Scientist: The target is a phage protein from Paenibacillus, possibly just one domain of it: MRINKVPITLDRERSIVFDLNAFCALEEKFGSEKKAVEELATGSLKAVRTFLWAGLIHEDELLTEKQVGSMISAQNIQEIAEQLLLAASGSLPEAKTEAKN

The starting design is an antibody Fv: VH: QVQLLQSGAELVRPGASVTLSCKASGYNFLIYFMHWVKQTPVRGLDWIGAFFPLIELAASNQKVKGRAILTADKSSSTAYMELRSLTSEDSAVYYCTRQLSFTRPDVWGTGTTVTVSS VL: DVLMTQTPLSLPVSLGGQASISCRSSQSLQDSDGISNLEWYLQKPGQSPKLLIYKVSNRESGVPDRFSGSGSGTDFTLKISRVETEDLGVYYCFQYLGLRATFGGGTKLEIK

Predicted complex (target, then binder):
């Protein structure tokens, strides 16, 4: 699993890292990494907040989801979601996942 | 500039299969949904399915369940829809369209006309 | 699948007049965040559909303010004041909920 550090401008300059701890946090919140990515991709506001939080705790372990939520606005949410998906794309395995219909 | 270029018209026989392509350019193909939409004069627009390349997540409506296979070639940024067991009811124009995470389909492909003739 | 019932199927209107199009869903369109992802599209002959309204009431960039969307739950409305010739075509409501989506049947807006 590769670890990508993706810069992001929020309340200050920060970086997003989806390491094992981040994925464990996402799994706890969503039940699985795939479900977490699915929720982010379909535009869930809660998913953006949780994903961003999980990506930031590597350098700010005491950060809460509520505090992260205060960094997100209508003006930046689309860019944040794209940066989160980009960061996740660099950390996800290349193997196919089973399609659900 | 974001563009979705679709393959050319198809003339096929009933019972056969067809694969439609949608080549994306100007954006990161992996992190946005690609939707497929059918259009006929009688029924208008009809959502067929969607595919998310990053995790290869697919869904399709009940009318085409089992007949529509949505895939992509990540290296060429090309989405594909294979539609099997064609009938005359599958004659239509098919569009691909991109959806941003927090909005709506915003870029539409050029459309591919499929004609199923007996 | 969520069913989207759109009325009327055909809507003749005078230039400068007002048009109102209804869209009803078979279930609530609110997601877990309380947001309804209900959109309105206009398709002119020979063109791809173009987005007008997203999330019930938000106009897409470049869409005139004479277009307005409203509604909640299962009942939604697109209103067009001061109809112009450029507004003619077929209007579709569109919803997505999770991975799945549905179009309404369409409403042809035409001049009397």
């Amino acid at each position: 699993m590769r670890i990508n550090k993706v810069p992001i401008t929020l309340d200050r300059e920060r970086s997003i890292v989806f390491d094992l701890n981040a994925f464990c946090a996402l799994e706890e919140k969503f039940g699985s990494e795939k479900k977490a990515v699915e929720e982010l991709a379909t535009g869930s506001l809660k998913a953006v907040r949780t994903f961003l939080w999980a990506g930031l705790i590597h350098e700010d372990e005491l950060l809460t989801e509520k505090q992260v939520g205060s960094m997100i606005s209508a003006q930046n949410i689309q860019e944040i979601a794209e940066q989160l998906l980009l960061a996740a794309s660099g950390s996800l395995p290349e193997a196919k996942t089973e399609a659900k219909n | 500039q974001v563009q979705l270029l679709q393959s050319g018209a198809e003339l096929v026989r009933p019972g056969a299969s067809v694969t439609l392509s949608c080549k994306a350019s100007g954006y990161n193909f992996l992190i946005y949904f690609m939707h497929w939409v059918k259009q006929t004069p009688v029924r208008g627009l009809d959502w067929i399915g969607a595919f998310f390349p990053l995790i290869e997540l697919a869904a399709s409506n009940q009318k085409v369940k089992g007949r529509a296979i949505l895939t992509a070639d990540k290296s060429s940024s090309t989405a594909y829809m294979e539609l099997r067991s064609l009938t005359s009811e599958d004659s239509a124009v098919y569009y691909c369209t991109r959806q941003l995470s927090f909005t709506r389909p915003d870029v539409w492909g050029t459309g591919t006309t499929v004609t199923v003739s007996s | 699948d969520v069913l989207m019932t759109q009325t009327p199927l055909s809507l003749p209107v005078s230039l400068g007049g007002q048009a109102s199009i209804s869209c009803r869903s078979s279930q609530s369109l609110q997601d877990s965040d309380g947001i309804s992802n209900l959109e309105w599209y206009l398709q002119k002959p020979g063109q791809s559909p173009k987005l007008l309204i997203y999330k019930v009431s938000n106009r897409e960039s470049g869409v005139p303010d004479r277009f307005s969307g409203s509604g909640s739950g299962t009942d939604f409305t697109l209103k067009i004041s001061r109809v112009e010739t450029e507004d003619l075509g077929v209007y579709y409501c569109f919803q997505y909920l999770g991975l799945r989506a549905t179009f309404g049947g369409g409403t042809k807006l035409e001049i009397k």

With heavy and light residues marked H: and L:, target residues unprefixed, and each chain numbered sequentially, how does it sit?

Colleague: Nothing here is measured; every structure and binding effect is a model's prediction. The Fv covers a mostly helical surface. Heavy CDR1 and CDR2 lie against Val37, Ala41, Leu85 and their neighbours, H:Phe102 of CDR3 sits between Leu45 and Ala81, and light CDR1 meets Ser44 to Lys46.

Scientist: Take H:asparagine 28 to threonine, H:threonine 103 to serine and L:isoleucine 35 to phenylalanine. The first grazes Leu86, the second has no stable contact, and the third touches Leu45. Is this design worse than the parent sequence?

Colleague: Yes, it is predicted to be far worse, with no reliable placement. The ring may crowd Leu45, but the substitutions can't be separated.

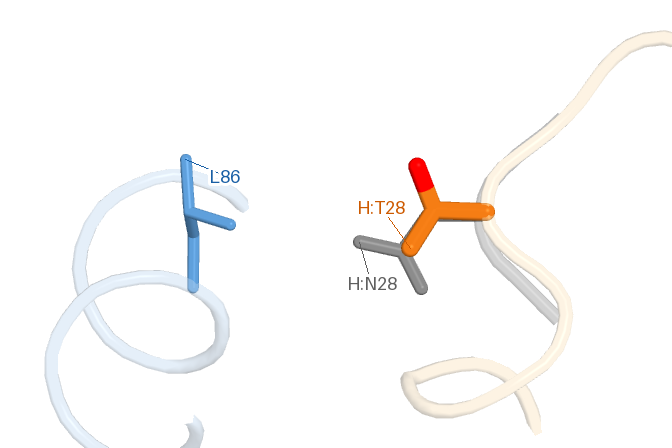
H:asparagine 28 to threonine near Leu86, with the old side chain gray, the new one orange and the target blue. Throughout, dashed lines are the polar contacts of just the one model drawn; the description keeps to bonds found in a majority of the models.

Scientist: Is binding preserved with H:tyrosine 32 to histidine and H:isoleucine 55 to lysine? The tyrosine hydrogen-bonds to Glu82; the isoleucine touches Lys34 and Val37, and its backbone bonds to Thr97.

Colleague: Essentially preserved in the model, so the parent stays. The pose shifts: histidine rests against Glu82, lysine forms a salt bridge with Glu33, and H:Leu54 leaves Leu92. The charge pair may offset the losses.

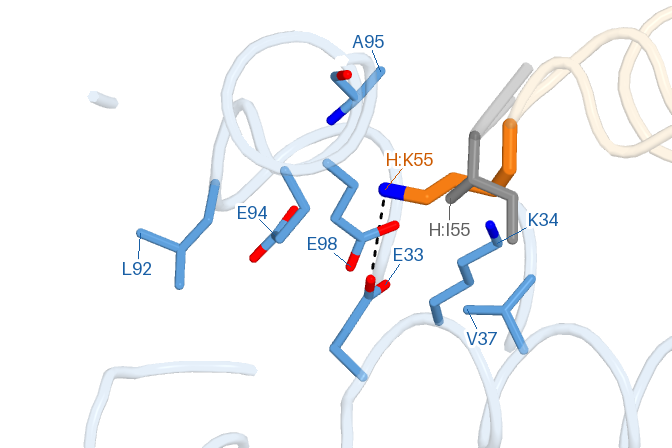
H:isoleucine 55 to lysine, with Glu33, Lys34 and Val37.

Scientist: What is expected from H:isoleucine 31 to proline, H:leucine 54 to glycine and H:leucine 57 to glutamine? They touch Glu82 and Leu85, Ser89 and Leu92, and Glu38, respectively.

Colleague: Probably diminished binding, and the pose is uncertain. Giving up three hydrophobic side chains likely costs buried surface.

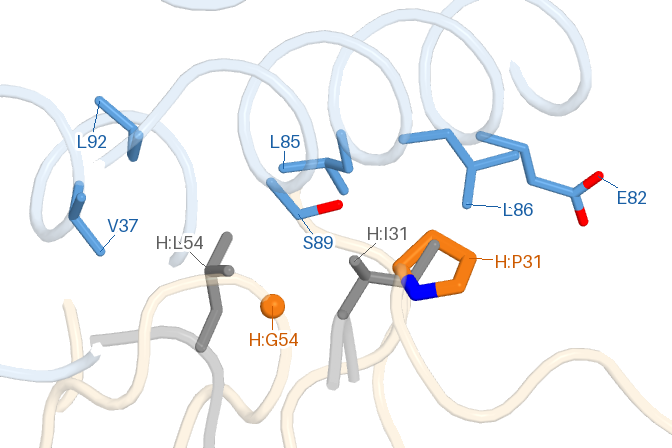
H:isoleucine 31 to proline and H:leucine 54 to glycine, near Leu85, Ser89 and Leu92.

Scientist: H:Phe52 lies against Ala41 and Leu85. Is the design worse with H:phenylalanine 52 to valine, H:leucine 54 to arginine and H:leucine 57 to phenylalanine?

Colleague: Yes, predicted binding falls steeply, and no dependable pose emerges. Valine may leave a gap, and arginine brings charge near Leu92, though neither is isolated.

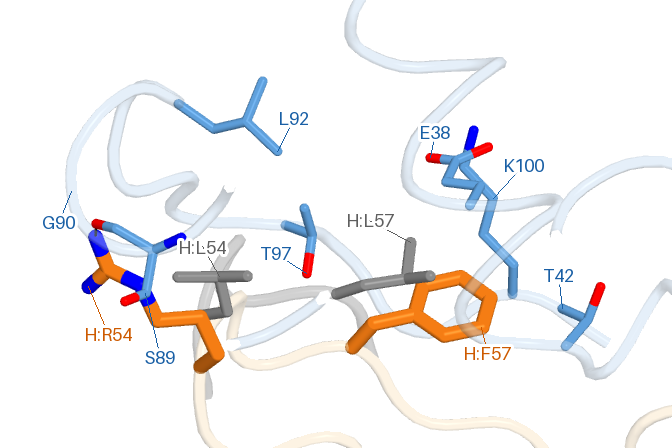
H:leucine 54 to arginine and H:leucine 57 to phenylalanine, near Glu38, Ser89 and Leu92.

Scientist: H:Phe102 nestles among Gly43, Ser44, Leu45, Val48, Ile77 and Ala81, its backbone bonded to Gln78. Does binding survive H:phenylalanine 102 to tyrosine?

Colleague: No, it's sharply reduced in the prediction, with no trustworthy placement. This largely nonpolar pocket may lack room or a partner for a hydroxyl on a rigid ring.

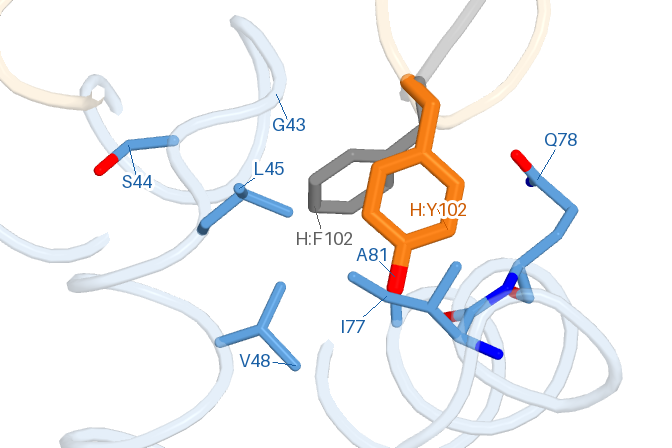
H:phenylalanine 102 to tyrosine among Leu45, Val48, Ile77 and Ala81.

Scientist: What should H:leucine 54 to proline do alone, at that contact with Ser89 and Leu92?

Colleague: Probably diminish binding greatly; the model can't settle on a pose. Proline has less reach and could distort CDR2's backbone.

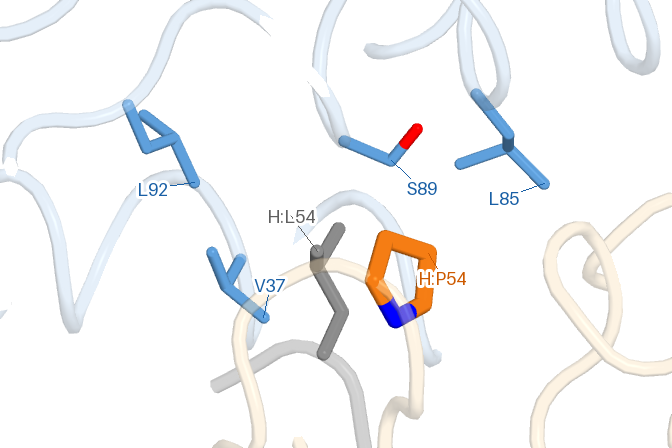
H:leucine 54 to proline, near Ser89 and Leu92.

Scientist: L:Asp33 hydrogen-bonds to Ser44 and the backbone of Leu45 and Lys46. Is L:aspartate 33 to tyrosine worse?

Colleague: No, it is predicted to be better and becomes the parent sequence. The pose shifts, the tyrosine lies against Leu45 without those bonds, and L:Ile35 leaves Leu45. A ring may suit that leucine, but the contacts don't fully explain the gain.

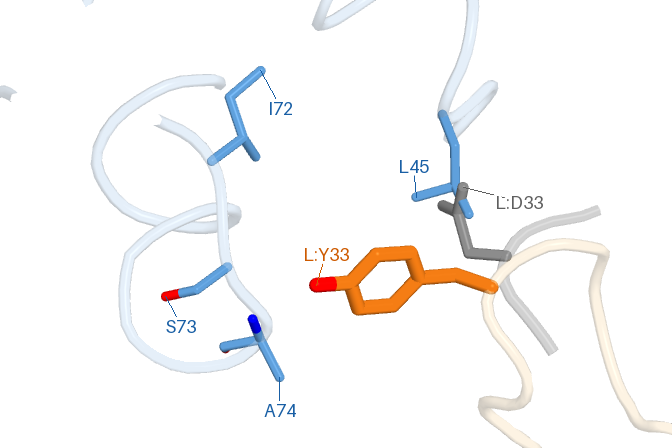
L:aspartate 33 to tyrosine, with Leu45, Ser73 and Ala74.

Scientist: Is binding preserved with H:leucine 30 to isoleucine, H:phenylalanine 33 to tryptophan and H:glutamate 56 to aspartate? Only the phenylalanine now makes consistent contact, with Ala41 and Thr42.

Colleague: Preserved and improved, by prediction, so all three carry forward. H:Ile30 reaches Ser89, H:Trp33 touches Ala41 and hydrogen-bonds to its backbone, and H:Asp56 stays unengaged. H:Phe102 regains its bond to Gln78, and L:Tyr33 meets Ile77. Tryptophan's ring NH, which phenylalanine lacks, plausibly helps, but credit belongs to the set.

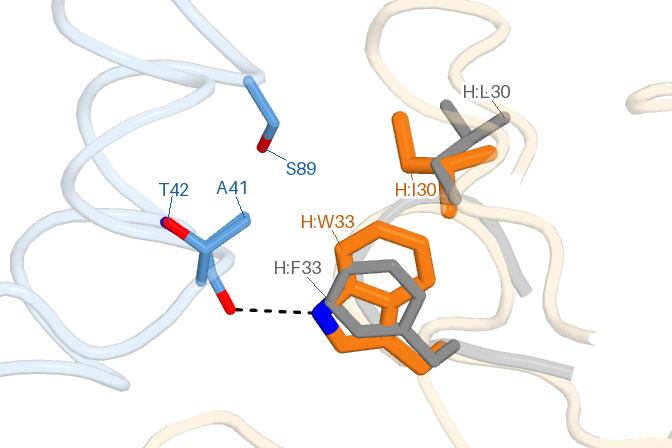
H:phenylalanine 33 to tryptophan and H:leucine 30 to isoleucine, with Ala41, Thr42 and Ser89.

Scientist: H:Leu54 now touches Val37 as well as Ser89 and Leu92. What is expected of H:leucine 54 to proline here?

Colleague: Probably much weaker binding, again without a credible pose. The same cost in both backgrounds suggests a local problem of reach or loop shape.

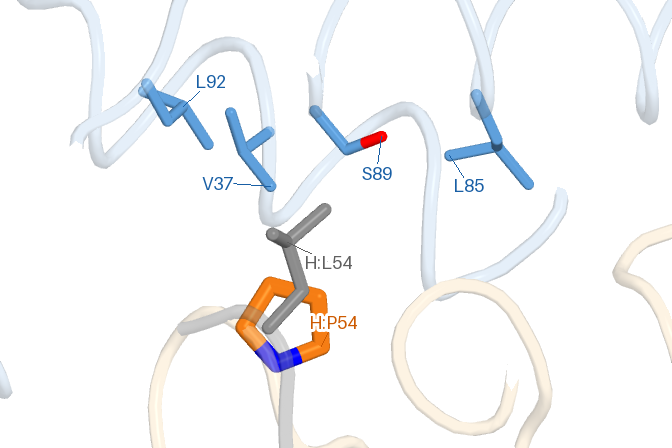
H:leucine 54 to proline, with Val37, Ser89 and Leu92.

Scientist: Consider H:tyrosine 32 to asparagine, H:leucine 100 to phenylalanine and H:phenylalanine 102 to leucine. The tyrosine now just brushes Glu82, the leucine rests on it, and the phenylalanine occupies its pocket. Is this worse?

Colleague: Yes, far worse in the model, and its position is unresolved. Leucine may underfill the pocket, though the other substitutions could contribute.

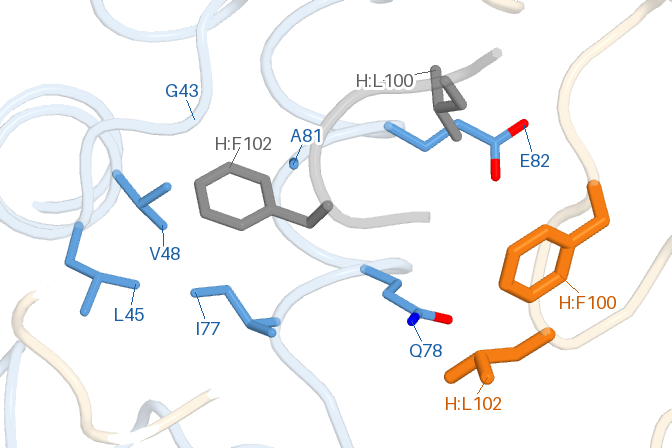
H:phenylalanine 102 to leucine and H:leucine 100 to phenylalanine, near Leu45, Ala81 and Glu82.

Scientist: Does binding hold with H:phenylalanine 52 to histidine, against Ala41 and Leu85, and H:leucine 100 to tyrosine, against Glu82?

Colleague: No, predicted binding drops heavily, leaving no reliable pose. Histidine may be too polar for that patch, or tyrosine too bulky.

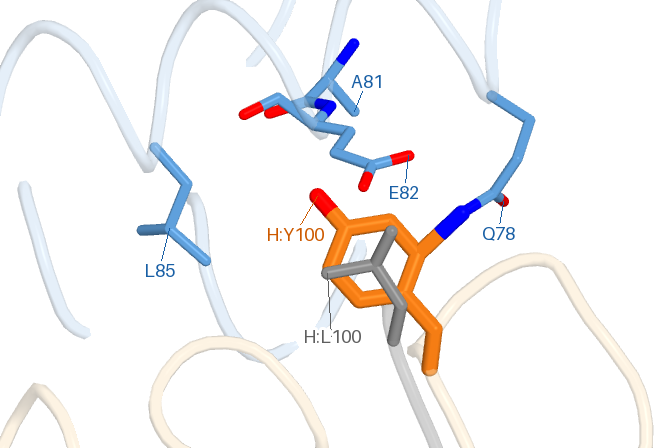
H:leucine 100 to tyrosine, near Gln78, Glu82 and Leu85.

Scientist: What about H:isoleucine 30 to glutamate, H:isoleucine 55 to tyrosine and H:leucine 100 to glycine? They currently touch Ser89, the Lys34, Val37 and Glu38 patch, and Glu82, respectively.

Colleague: Probably diminished binding. In a shifted pose, tyrosine touches Val37 and bonds to the backbone of Leu85 and Ser89. But glutamate loses Ser89, glycine only skims Gln78, H:Leu54 trades Leu92 for Leu85, and L:Tyr33 loses Ser73 and Ala74. The new bonds apparently don't repay the lost packing.

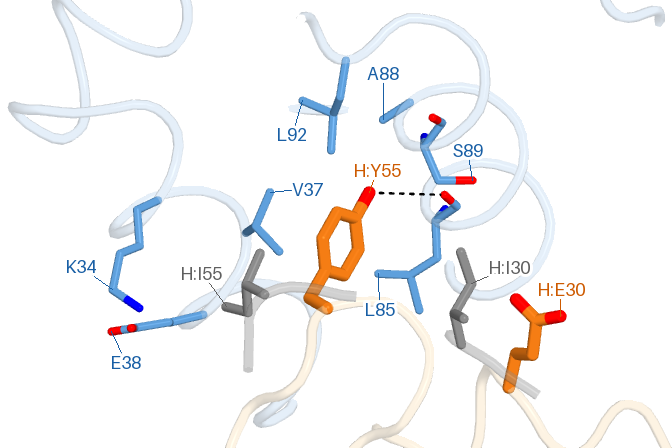
H:isoleucine 55 to tyrosine and H:isoleucine 30 to glutamate, with Val37, Leu85 and Ser89.

Scientist: H:Ser101 bonds to the backbone of Leu40 and Ala41, and H:Thr103 touches Gln78. Is H:serine 101 to proline with H:threonine 103 to serine worse?

Colleague: No, it is predicted to be better, and both join the parent sequence. Proline packs against Ala41 and Leu85, serine hardly reaches Gln78, H:Phe102 gains Leu40, and L:Tyr33 leaves Ile77. Proline may suit this nonpolar spot and stiffen CDR3, though its effect isn't isolated.

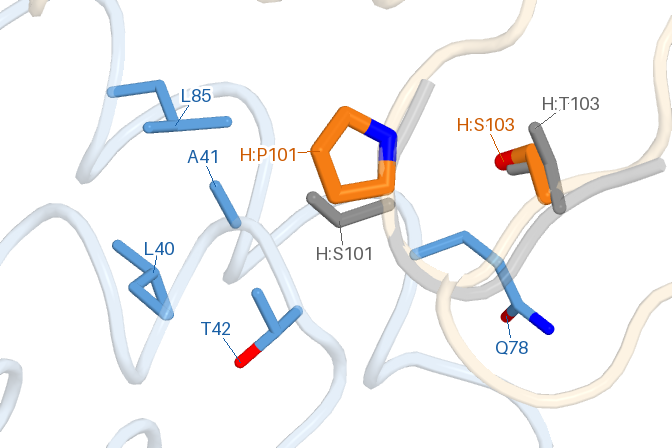
H:serine 101 to proline and H:threonine 103 to serine, with Ala41, Gln78 and Leu85.

Scientist: Is binding preserved with H:isoleucine 55 to aspartate and H:leucine 57 to glutamine? Both touch Glu38, the isoleucine also Lys34 and Val37.

Colleague: No, it's expected to be greatly reduced, and no firm pose remains. Both lose hydrophobic surface, and aspartate may repel Glu38.

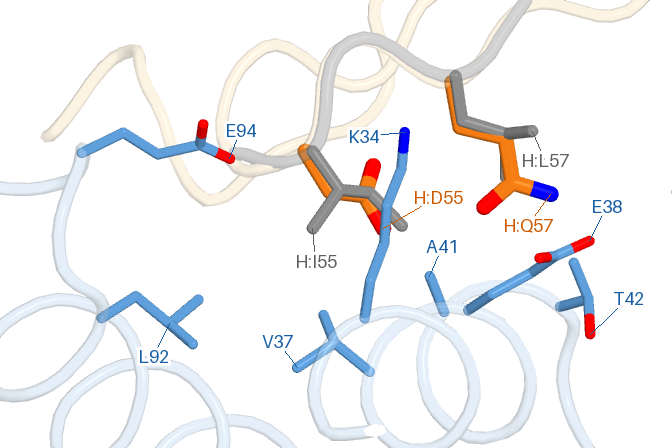
H:isoleucine 55 to aspartate and H:leucine 57 to glutamine, near Val37 and Glu38.

Scientist: And H:isoleucine 55 to valine alone, on that same patch?

Colleague: Probably unchanged binding, so isoleucine stays. Valine keeps Lys34, Val37 and Glu38, suggesting the extra carbon is dispensable.

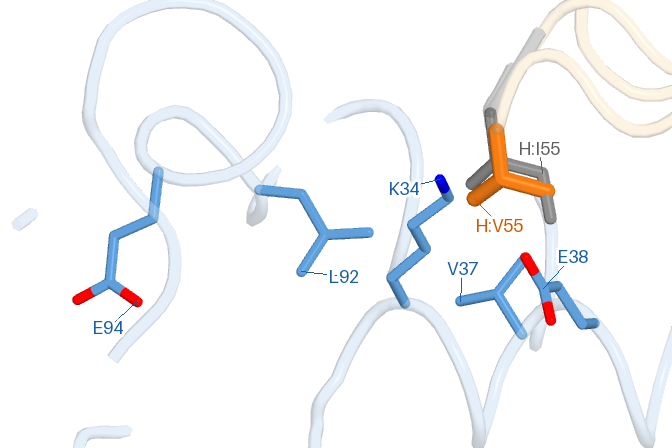
H:isoleucine 55 to valine, with Lys34, Val37 and Glu38.

Scientist: Is the design worse with H:phenylalanine 52 to valine, H:leucine 54 to phenylalanine and H:phenylalanine 102 to arginine? That affects the contacts with Ala41 and Leu85, those with Val37, Ser89 and Leu92, and the pocket.

Colleague: Yes, it is predicted to be worse. H:Phe54 spreads further, adding Ala41, Leu85, Ala88 and Ala95, but valine scarcely meets Ala41. Flexible arginine bonds to Gly43's backbone and keeps Leu45 and Ala81, yet misses Val48 and Ile77. The lost aromatic packing probably outweighs the gains.

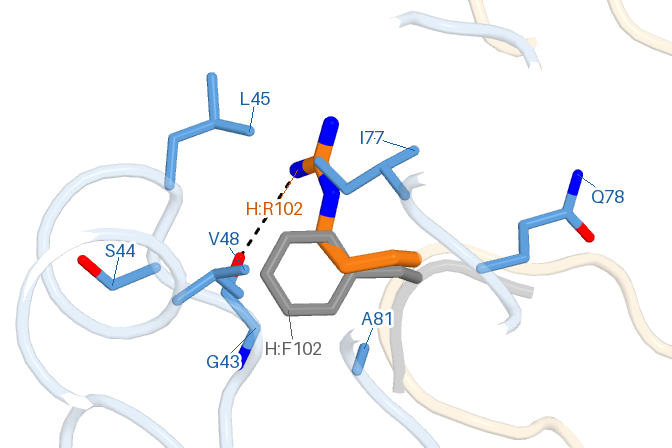
H:phenylalanine 102 to arginine, with Gly43, Leu45, Val48 and Ala81.

Scientist: Is binding preserved with L:tyrosine 33 to aspartate, L:serine 36 to threonine and L:glycine 98 to aspartate? The tyrosine touches Leu45, Ser73 and Ala74, the serine nothing consistently, and the glycine grazes Thr42.

Colleague: Yes, essentially preserved in the prediction; the parent stays. L:Asp33 still touches Leu45, and the other two make no lasting contact. Tyrosine's earlier advantage may depend on its background.

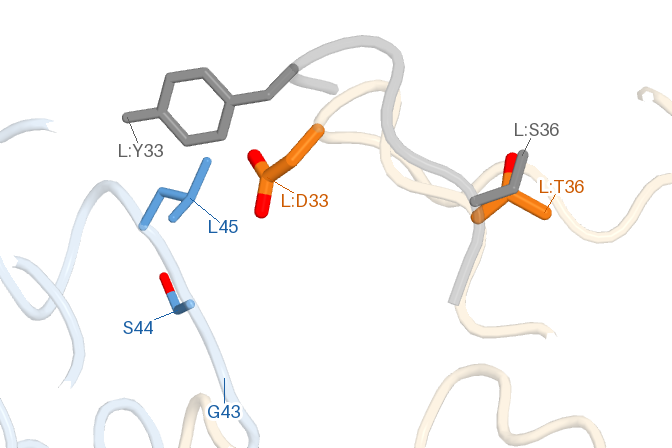
L:tyrosine 33 to aspartate and L:serine 36 to threonine, near Ser44 and Leu45.

Scientist: Which design is best overall?

Colleague: The one carrying H:Ile30, H:Trp33, H:Asp56, H:Pro101, H:Ser103 and L:Tyr33. It is predicted to bind far better than the start, with a confidently modelled interface: VH: QVQLLQSGAELVRPGASVTLSCKASGYNFIIYWMHWVKQTPVRGLDWIGAFFPLIDLAASNQKVKGRAILTADKSSSTAYMELRSLTSEDSAVYYCTRQLPFSRPDVWGTGTTVTVSS VL: DVLMTQTPLSLPVSLGGQASISCRSSQSLQDSYGISNLEWYLQKPGQSPKLLIYKVSNRESGVPDRFSGSGSGTDFTLKISRVETEDLGVYYCFQYLGLRATFGGGTKLEIK

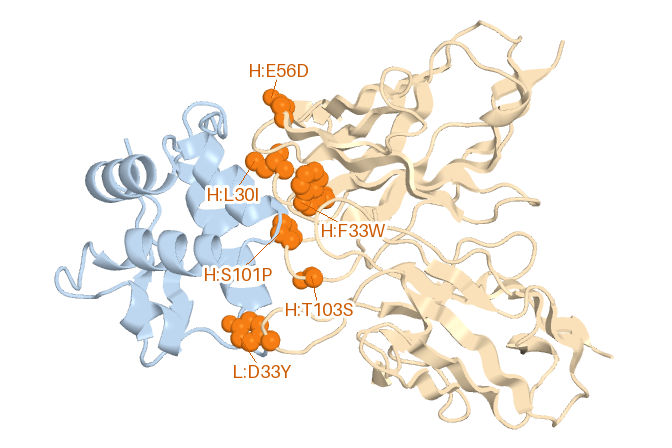
The final complex, target pale blue and binder pale orange, with side chains that differ from the start as orange spheres.

Scientist: What does this target want from a binder?

Colleague: The predictions favor mostly hydrophobic packing. Keep H:Phe102 in the pocket by Leu45, Val48 and Ile77, H:Leu54 by Ser89 and Leu92, and isoleucine or valine at H:55 by Val37. Combined substitutions also support H:Phe52 and H:Pro101 over Ala41 and Leu85, H:Trp33 bonded to Ala41's backbone, and aliphatic side chains at H:30, H:31, H:57 and H:100. Tyrosine at L:33 helps but seems replaceable.

The clearest things to avoid are tyrosine at H:102 and proline at H:54. Less certainly, the predictions disfavor shrinking the central rings, adding rings at H:100, and placing aspartate at H:55 beside Glu38.